Client: The site's most distinctive residue is an arginine on an exposed strand, which meets both a side chain and the backbone of my nanobody. The target is a PaaI family thioesterase from Candidatus Thiosymbion oneisti.

Target: MSGEHSALSPIARCLRPPPPDAGVVVGGIYRYGDGVRADFLAPHEYQGHPGIVHGGVSAMLLDEVMGYAVVANQATHAITQRLRITYISPVPTGENHYLQAQLESFEGDFGVVLGNIFNQEGELLVTATGLFRLENDIAANFALRDSQTGIQPTPESRD

Starting nanobody: QVQLVESGGSLVQPGGSLRLSCAASGRIIHIEYIGWFRQAPGKEREFVAAINWDDGSTNYADSAKGRFTLSRDNTKNTVYLQMNSLKPDDTAVYYCAAALDYDLDTGKLFYSYWGQGTQVTVSS

Backbone model:
């Protein structure tokens, strides 16, 4: 009862299908459980240290797929505000891996997302959290960011 | 994900003290803050105190300032809420919560994980 993977979500097909012979993300980004998933194989040209996917490539993949965890649950585009990545184990080039992302909470215009890279055995190699802002107006979002430069966390919700 | 377990709630007399514990497990590397909240019957949940997971800096609600002290044991992944000079108005279920991020516009923390709560009762 499998083999319908490519038919599971139009979002993965519409949003970023790579060419079959060129990309790092194979088969696009698609809905999976309550989140999204992308299967990928990174060719050796994406290595940082020999045989190991460059940490920046892993970061780009996480950022891309985690953003779709927000969009898949909302009808708009999302901009990464903060991405925090922990590299647990190397991601070998030339091997199949998968990335899963899930929206953990959503308040106001922000989504908090978890993203993980696993090998085929289900072992966690890289983990991340991200804060994504829903983009209803790009110019308005940039203006708000500029006016609030330097804001710090306020752990107390007084008022 | 992250799992939080509170303990230490009990019945105490007015003026007494209690120490609550919040033990964090799972993928705790993502925690920015641990917060304590409380909810009395028929009332909305309210903020008590929060501690930055990494640097230990703290912030307190006005009702807690001077009476409650929040600290972290770096070796046990556990946060403690020391409550002194307890009053009947402190009677509530106390919850710990973990925030992974915050609103960059306002600084408000986004609490993604919550414990099950521990009952504190202050009465004679």

Consultant: That is target Arg84, with each chain numbered sequentially rather than by an antibody scheme. All structures and effects here come from prediction, with no binding measured. In the binder's CDR1, Glu32 forms salt bridges with target Arg82 and Arg84, while CDR3 covers target Phe110, Val112 and Leu131. Each round is compared with the reference, the best design so far.

Client: What does D103P/L109I do?

Consultant: It is predicted to weaken binding greatly. In CDR3, Asp103 lay against target Phe110 and Leu109 against target Pro155; now the nanobody has no reliable placement. Proline may restrict the loop's shape, but neither change is tested alone.

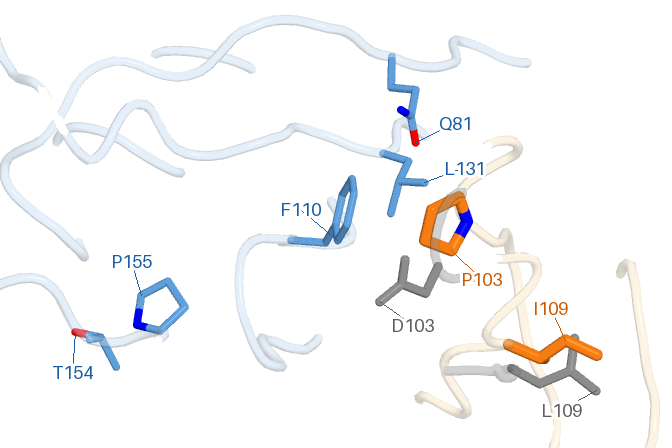
D103P/L109I near target Phe110 and Pro155, with old side chains gray, new ones orange and target residues blue. Dashes in these pictures mark polar contacts in a single prediction; the text counts only contacts that most of the models share.

Client: And D101M/D103N?

Consultant: The pair is predicted to be neutral, so the reference stays. Binder position 101 trades its salt bridge with target Arg82 for wider contact, including Arg84, Thr129 and Gly130. Asn103 adds target Leu131 to its Phe110 contact. The extra packing may just offset the lost charge pair.

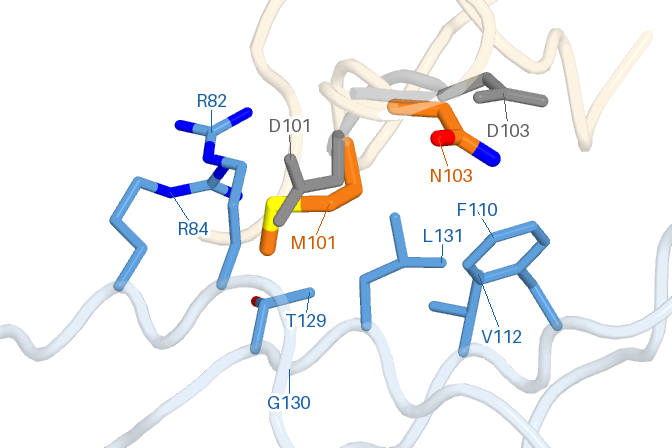
D101M/D103N beside target Arg82, Phe110 and Leu131.

Client: What about R27S/D101A?

Consultant: The modelled interaction gets stronger, and this becomes the reference. CDR1's Ser27 drops the hydrogen bond arginine made to target Asn116. Ala101 gives up the Arg82 salt bridge and nestles against target Val112 and Leu131, which plausibly suit a methyl group better than a charge. The pose also shifts, taking binder Tyr33 and Phe47 off target Pro155, so the cause is hard to assign.

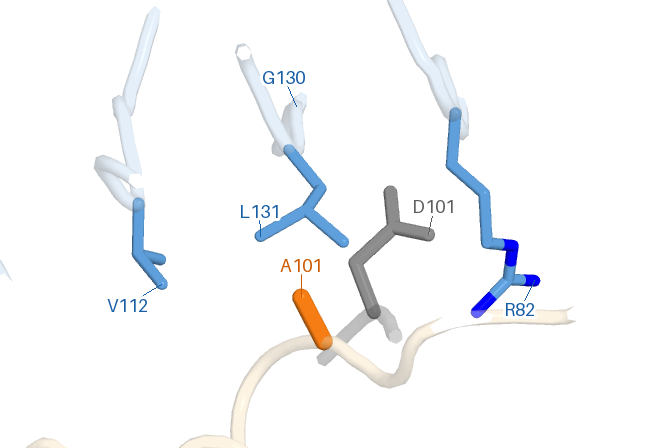
D101A among target Arg82, Val112 and Leu131.

Client: How does Y102V/L109I fare?

Consultant: It is predicted to be beneficial, and both changes carry forward. Binder Tyr102 leaned on target Arg82, whereas Val102 makes a backbone hydrogen bond with it. Perhaps the smaller side chain lets the loop approach the strand. Position 109 has no lasting contact before or after, though it could act indirectly.

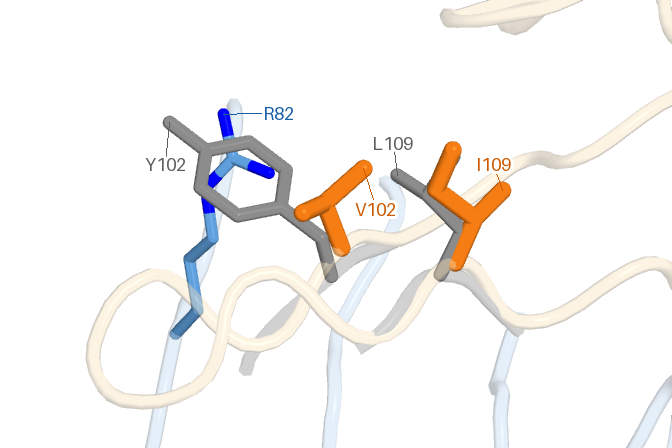
Y102V/L109I, shown with target Arg82.

Client: What happens with L104R/S112N?

Consultant: The modelled interaction gets much weaker, leaving no trustworthy pose. In CDR3, Leu104 rested against target Arg82 and Ser112 hydrogen-bonded to target Ser105. An arginine beside Arg82 could be repelled, though the asparagine may contribute too.

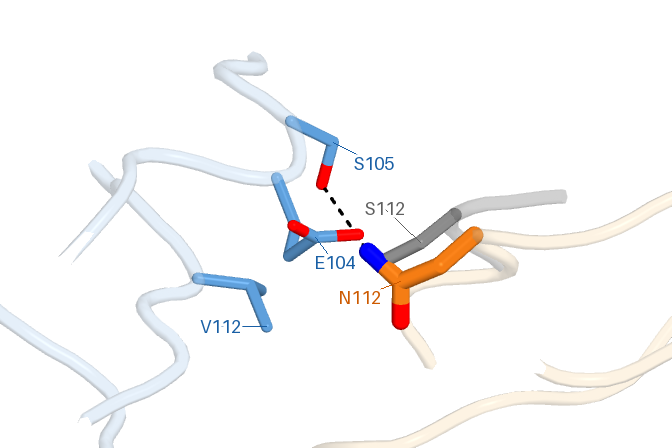
S112N near target Glu104, Ser105 and Val112.

Client: And D103N/F110I?

Consultant: That is predicted to weaken binding. Binder Asn103 settles against target Phe110 and Leu131, which the aspartate only grazed. Binder Ile110 keeps target Glu107, Val112 and Leu131 but loses the ring contact with the target's own Phe110. The pose shifts, and backbone hydrogen bonds to target Arg82 and Arg84 go. Since D103N appeared in a neutral pair, I suspect the missing ring.

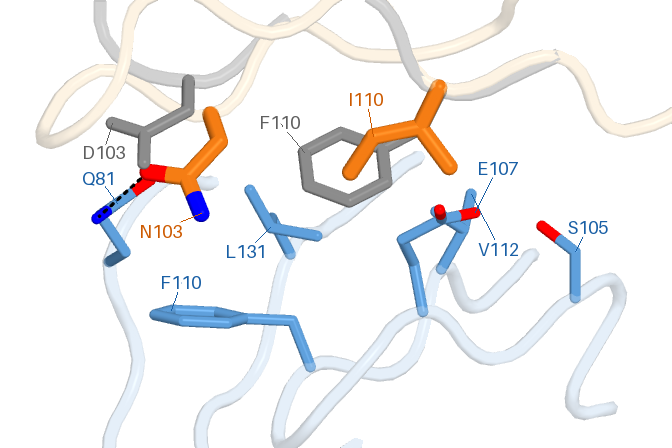
D103N/F110I near target Phe110, Val112 and Leu131, with the old binder laid onto the new pose.

Client: What comes of L100P/D103L?

Consultant: The prediction is strongly deleterious. CDR3's Leu100 sat against target Val112 and Thr129; proline has only a backbone hydrogen bond to Thr129. Binder Leu103 does contact target Phe110 and Leu131, but that apparently cannot make up for lost packing or a stiffer loop.

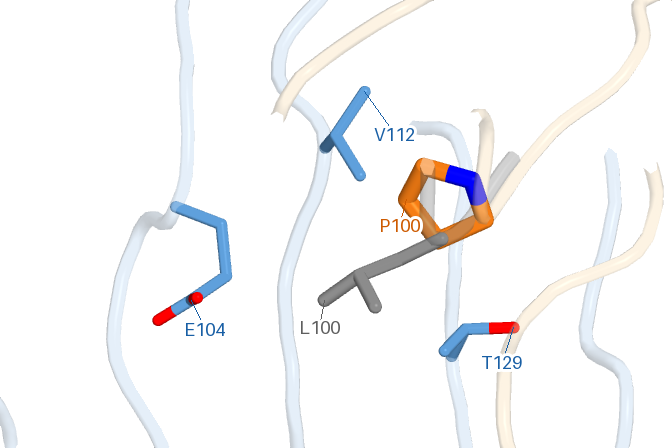
L100P beside target Val112 and Thr129.

Client: What about H30N/D55S?

Consultant: This pair is predicted to strengthen binding and becomes the reference. CDR1's Asn30 keeps histidine's hydrogen bonds to target Arg84, through the backbone, and to Thr127, while shedding contact with Ala128. Binder Leu100 gains backbone hydrogen bonds to target Arg84 and Thr129, and binder Gln1 bonds to target Gln102. A smaller polar residue may allow closer seating. CDR2's position 55 stays clear of the target.

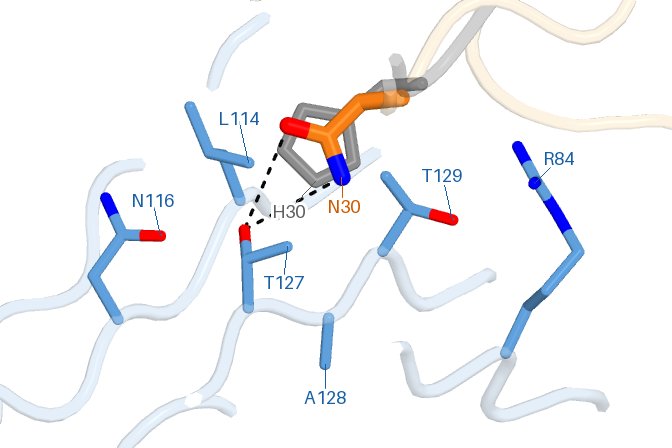
H30N among target Arg84, Leu114, Thr127 and Thr129.

Client: How about Y111R/S112E?

Consultant: Predicted binding weakens sharply. CDR3's Tyr111 only brushed target Ser105, and arginine gains a backbone hydrogen bond to target Glu107. But binder Glu112 loses serine's bond to Ser105 and lies near Glu107, where like charges probably repel. The pose shifts, and binder Glu32 loses its salt bridge with target Arg84.

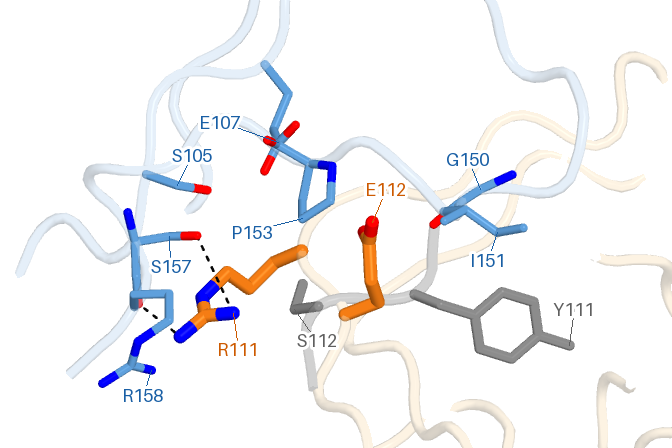
Y111R/S112E near target Ser105 and Glu107, with the old binder laid onto the new pose.

Client: And N30S/S112N?

Consultant: The modelled interaction gets weaker. Binder Ser30 retains the backbone bond to target Arg84 but seems too short to reach Leu114, Thr127 or Thr129. Binder Asn112 still bonds to target Ser105, while its packing moves from Glu104 to Val112. Either change could be responsible.

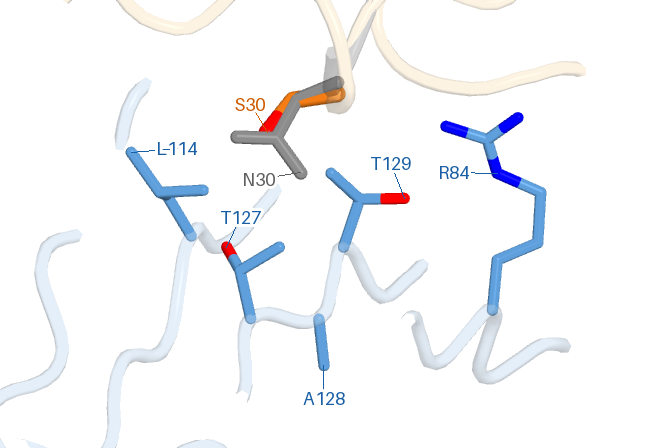
N30S near target Arg84, Leu114 and Thr127.

Client: What does A101M/V102Y give?

Consultant: It is predicted to be deleterious. Binder Met101 extends alanine's contacts to target Arg82, Thr129 and Gly130, but Tyr102 rests on Arg82 without valine's backbone hydrogen bond. Bulk here may hold the loop away from the strand, despite touching more of it.

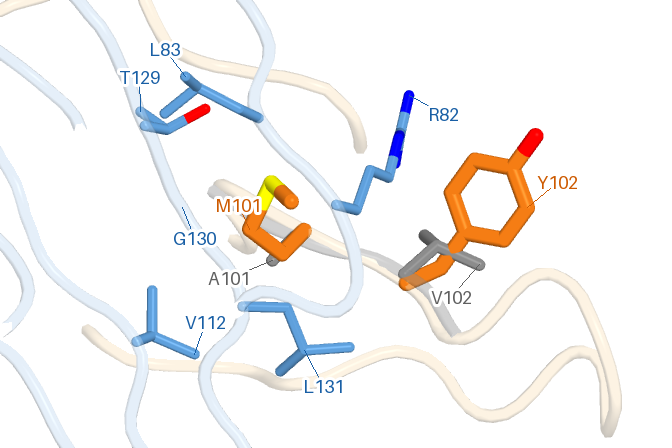
A101M/V102Y beside target Arg82, Thr129 and Leu131.

Client: What about N30H/S57G?

Consultant: Together they are predicted to weaken binding. Binder His30 regains target Ala128, while binder Leu100 loses target Val112 and its backbone bond to Thr129. CDR2's position 57 makes no steady contact either way. This partly mirrors H30N/D55S, supporting a preference for asparagine, although each swap comes with a second change.

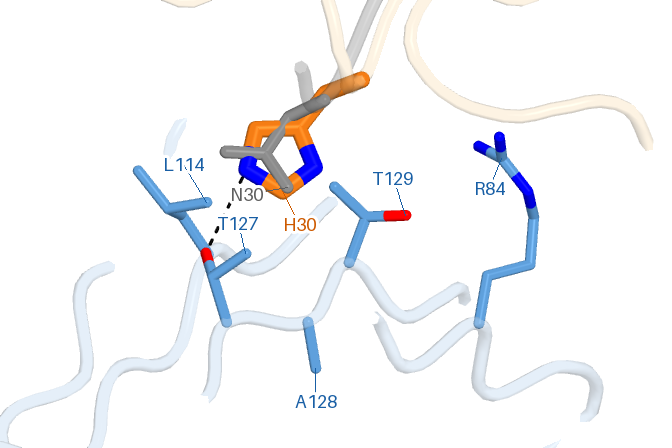
N30H among target Leu114, Thr127, Ala128 and Thr129.

Client: And A101E/K108N?

Consultant: The modelled interaction becomes far weaker, with no dependable pose to inspect. The changes put a charge where binder Ala101 met hydrophobic target Val112 and Leu131, and remove the salt bridge between CDR3's Lys108 and target Glu107. Both are plausible costs.

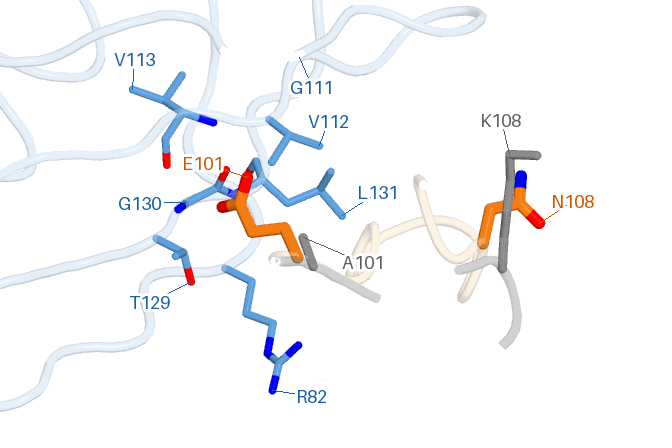
A101E/K108N near target Val112 and Leu131, with the variant laid onto the earlier design's pose.

Client: How does N30L/K108I turn out?

Consultant: A large weakening is predicted. Binder Leu30 still contacts target Arg84, Leu114 and Thr129, but its nonpolar side chain cannot hydrogen-bond to Thr127. Binder Ile108 touches target Pro153 instead of pairing with Glu107. Both variants lacking Lys108 fare badly, which suggests its charge matters without proving it.

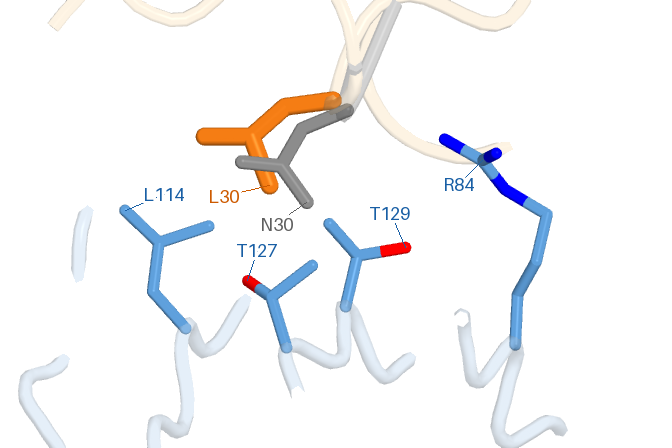
N30L near target Leu114 and Thr127, with the old binder laid onto the new pose.

Client: And L104E/Y113R?

Consultant: This is predicted to be deleterious. Binder Glu104 adds a salt bridge to leucine's contact with target Arg82, and binder Arg113 replaces tyrosine's hydrogen bond and packing at target Glu104 with a salt bridge. Meanwhile binder Leu100 loses its backbone bond to target Arg84. Exposed charge pairs often gain little because water competes for them, which may apply here.

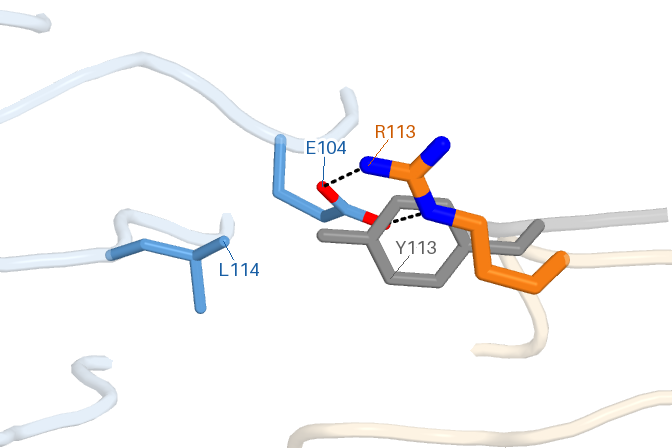
Y113R near target Glu104 and Leu114.

Client: Which design is best overall?

Consultant: The one carrying R27S/H30N/D55S/D101A/Y102V/L109I. It is predicted to bind far more strongly than the start, with a confidently modelled interface.

Final nanobody: QVQLVESGGSLVQPGGSLRLSCAASGSIINIEYIGWFRQAPGKEREFVAAINWDSGSTNYADSAKGRFTLSRDNTKNTVYLQMNSLKPDDTAVYYCAAALAVDLDTGKIFYSYWGQGTQVTVSS

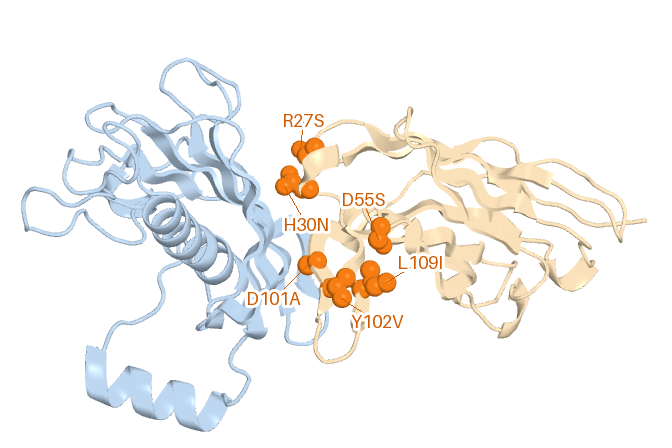
The whole final complex, with the target pale blue, the binder pale orange and side chains that differ from the start as orange spheres.

Client: So what does this target want from a binder?

Consultant: The predictions favor loops lying close against its strands, with backbone hydrogen bonds from binder positions 30, 100 and 102 to target Arg82, Arg84 and Thr129. At binder position 30 they favor a compact polar side chain that reaches target Thr127. Over target Phe110, Val112 and Leu131, they favor binder Leu100, a small Ala101 and an aromatic Phe110, with a modest valine at 102.

Around that patch, the best model pairs binder Glu32 with the target arginines, Lys108 with target Glu107, Ser112 with target Ser105, and Tyr113 with target Glu104. Because changes come in pairs, these preferences are inferences. The predictions disfavor proline at binder positions 100 or 103, bulk or charge at 101, like charges beside target Arg82 or Glu107, and new salt bridges that come at the expense of backbone bonds.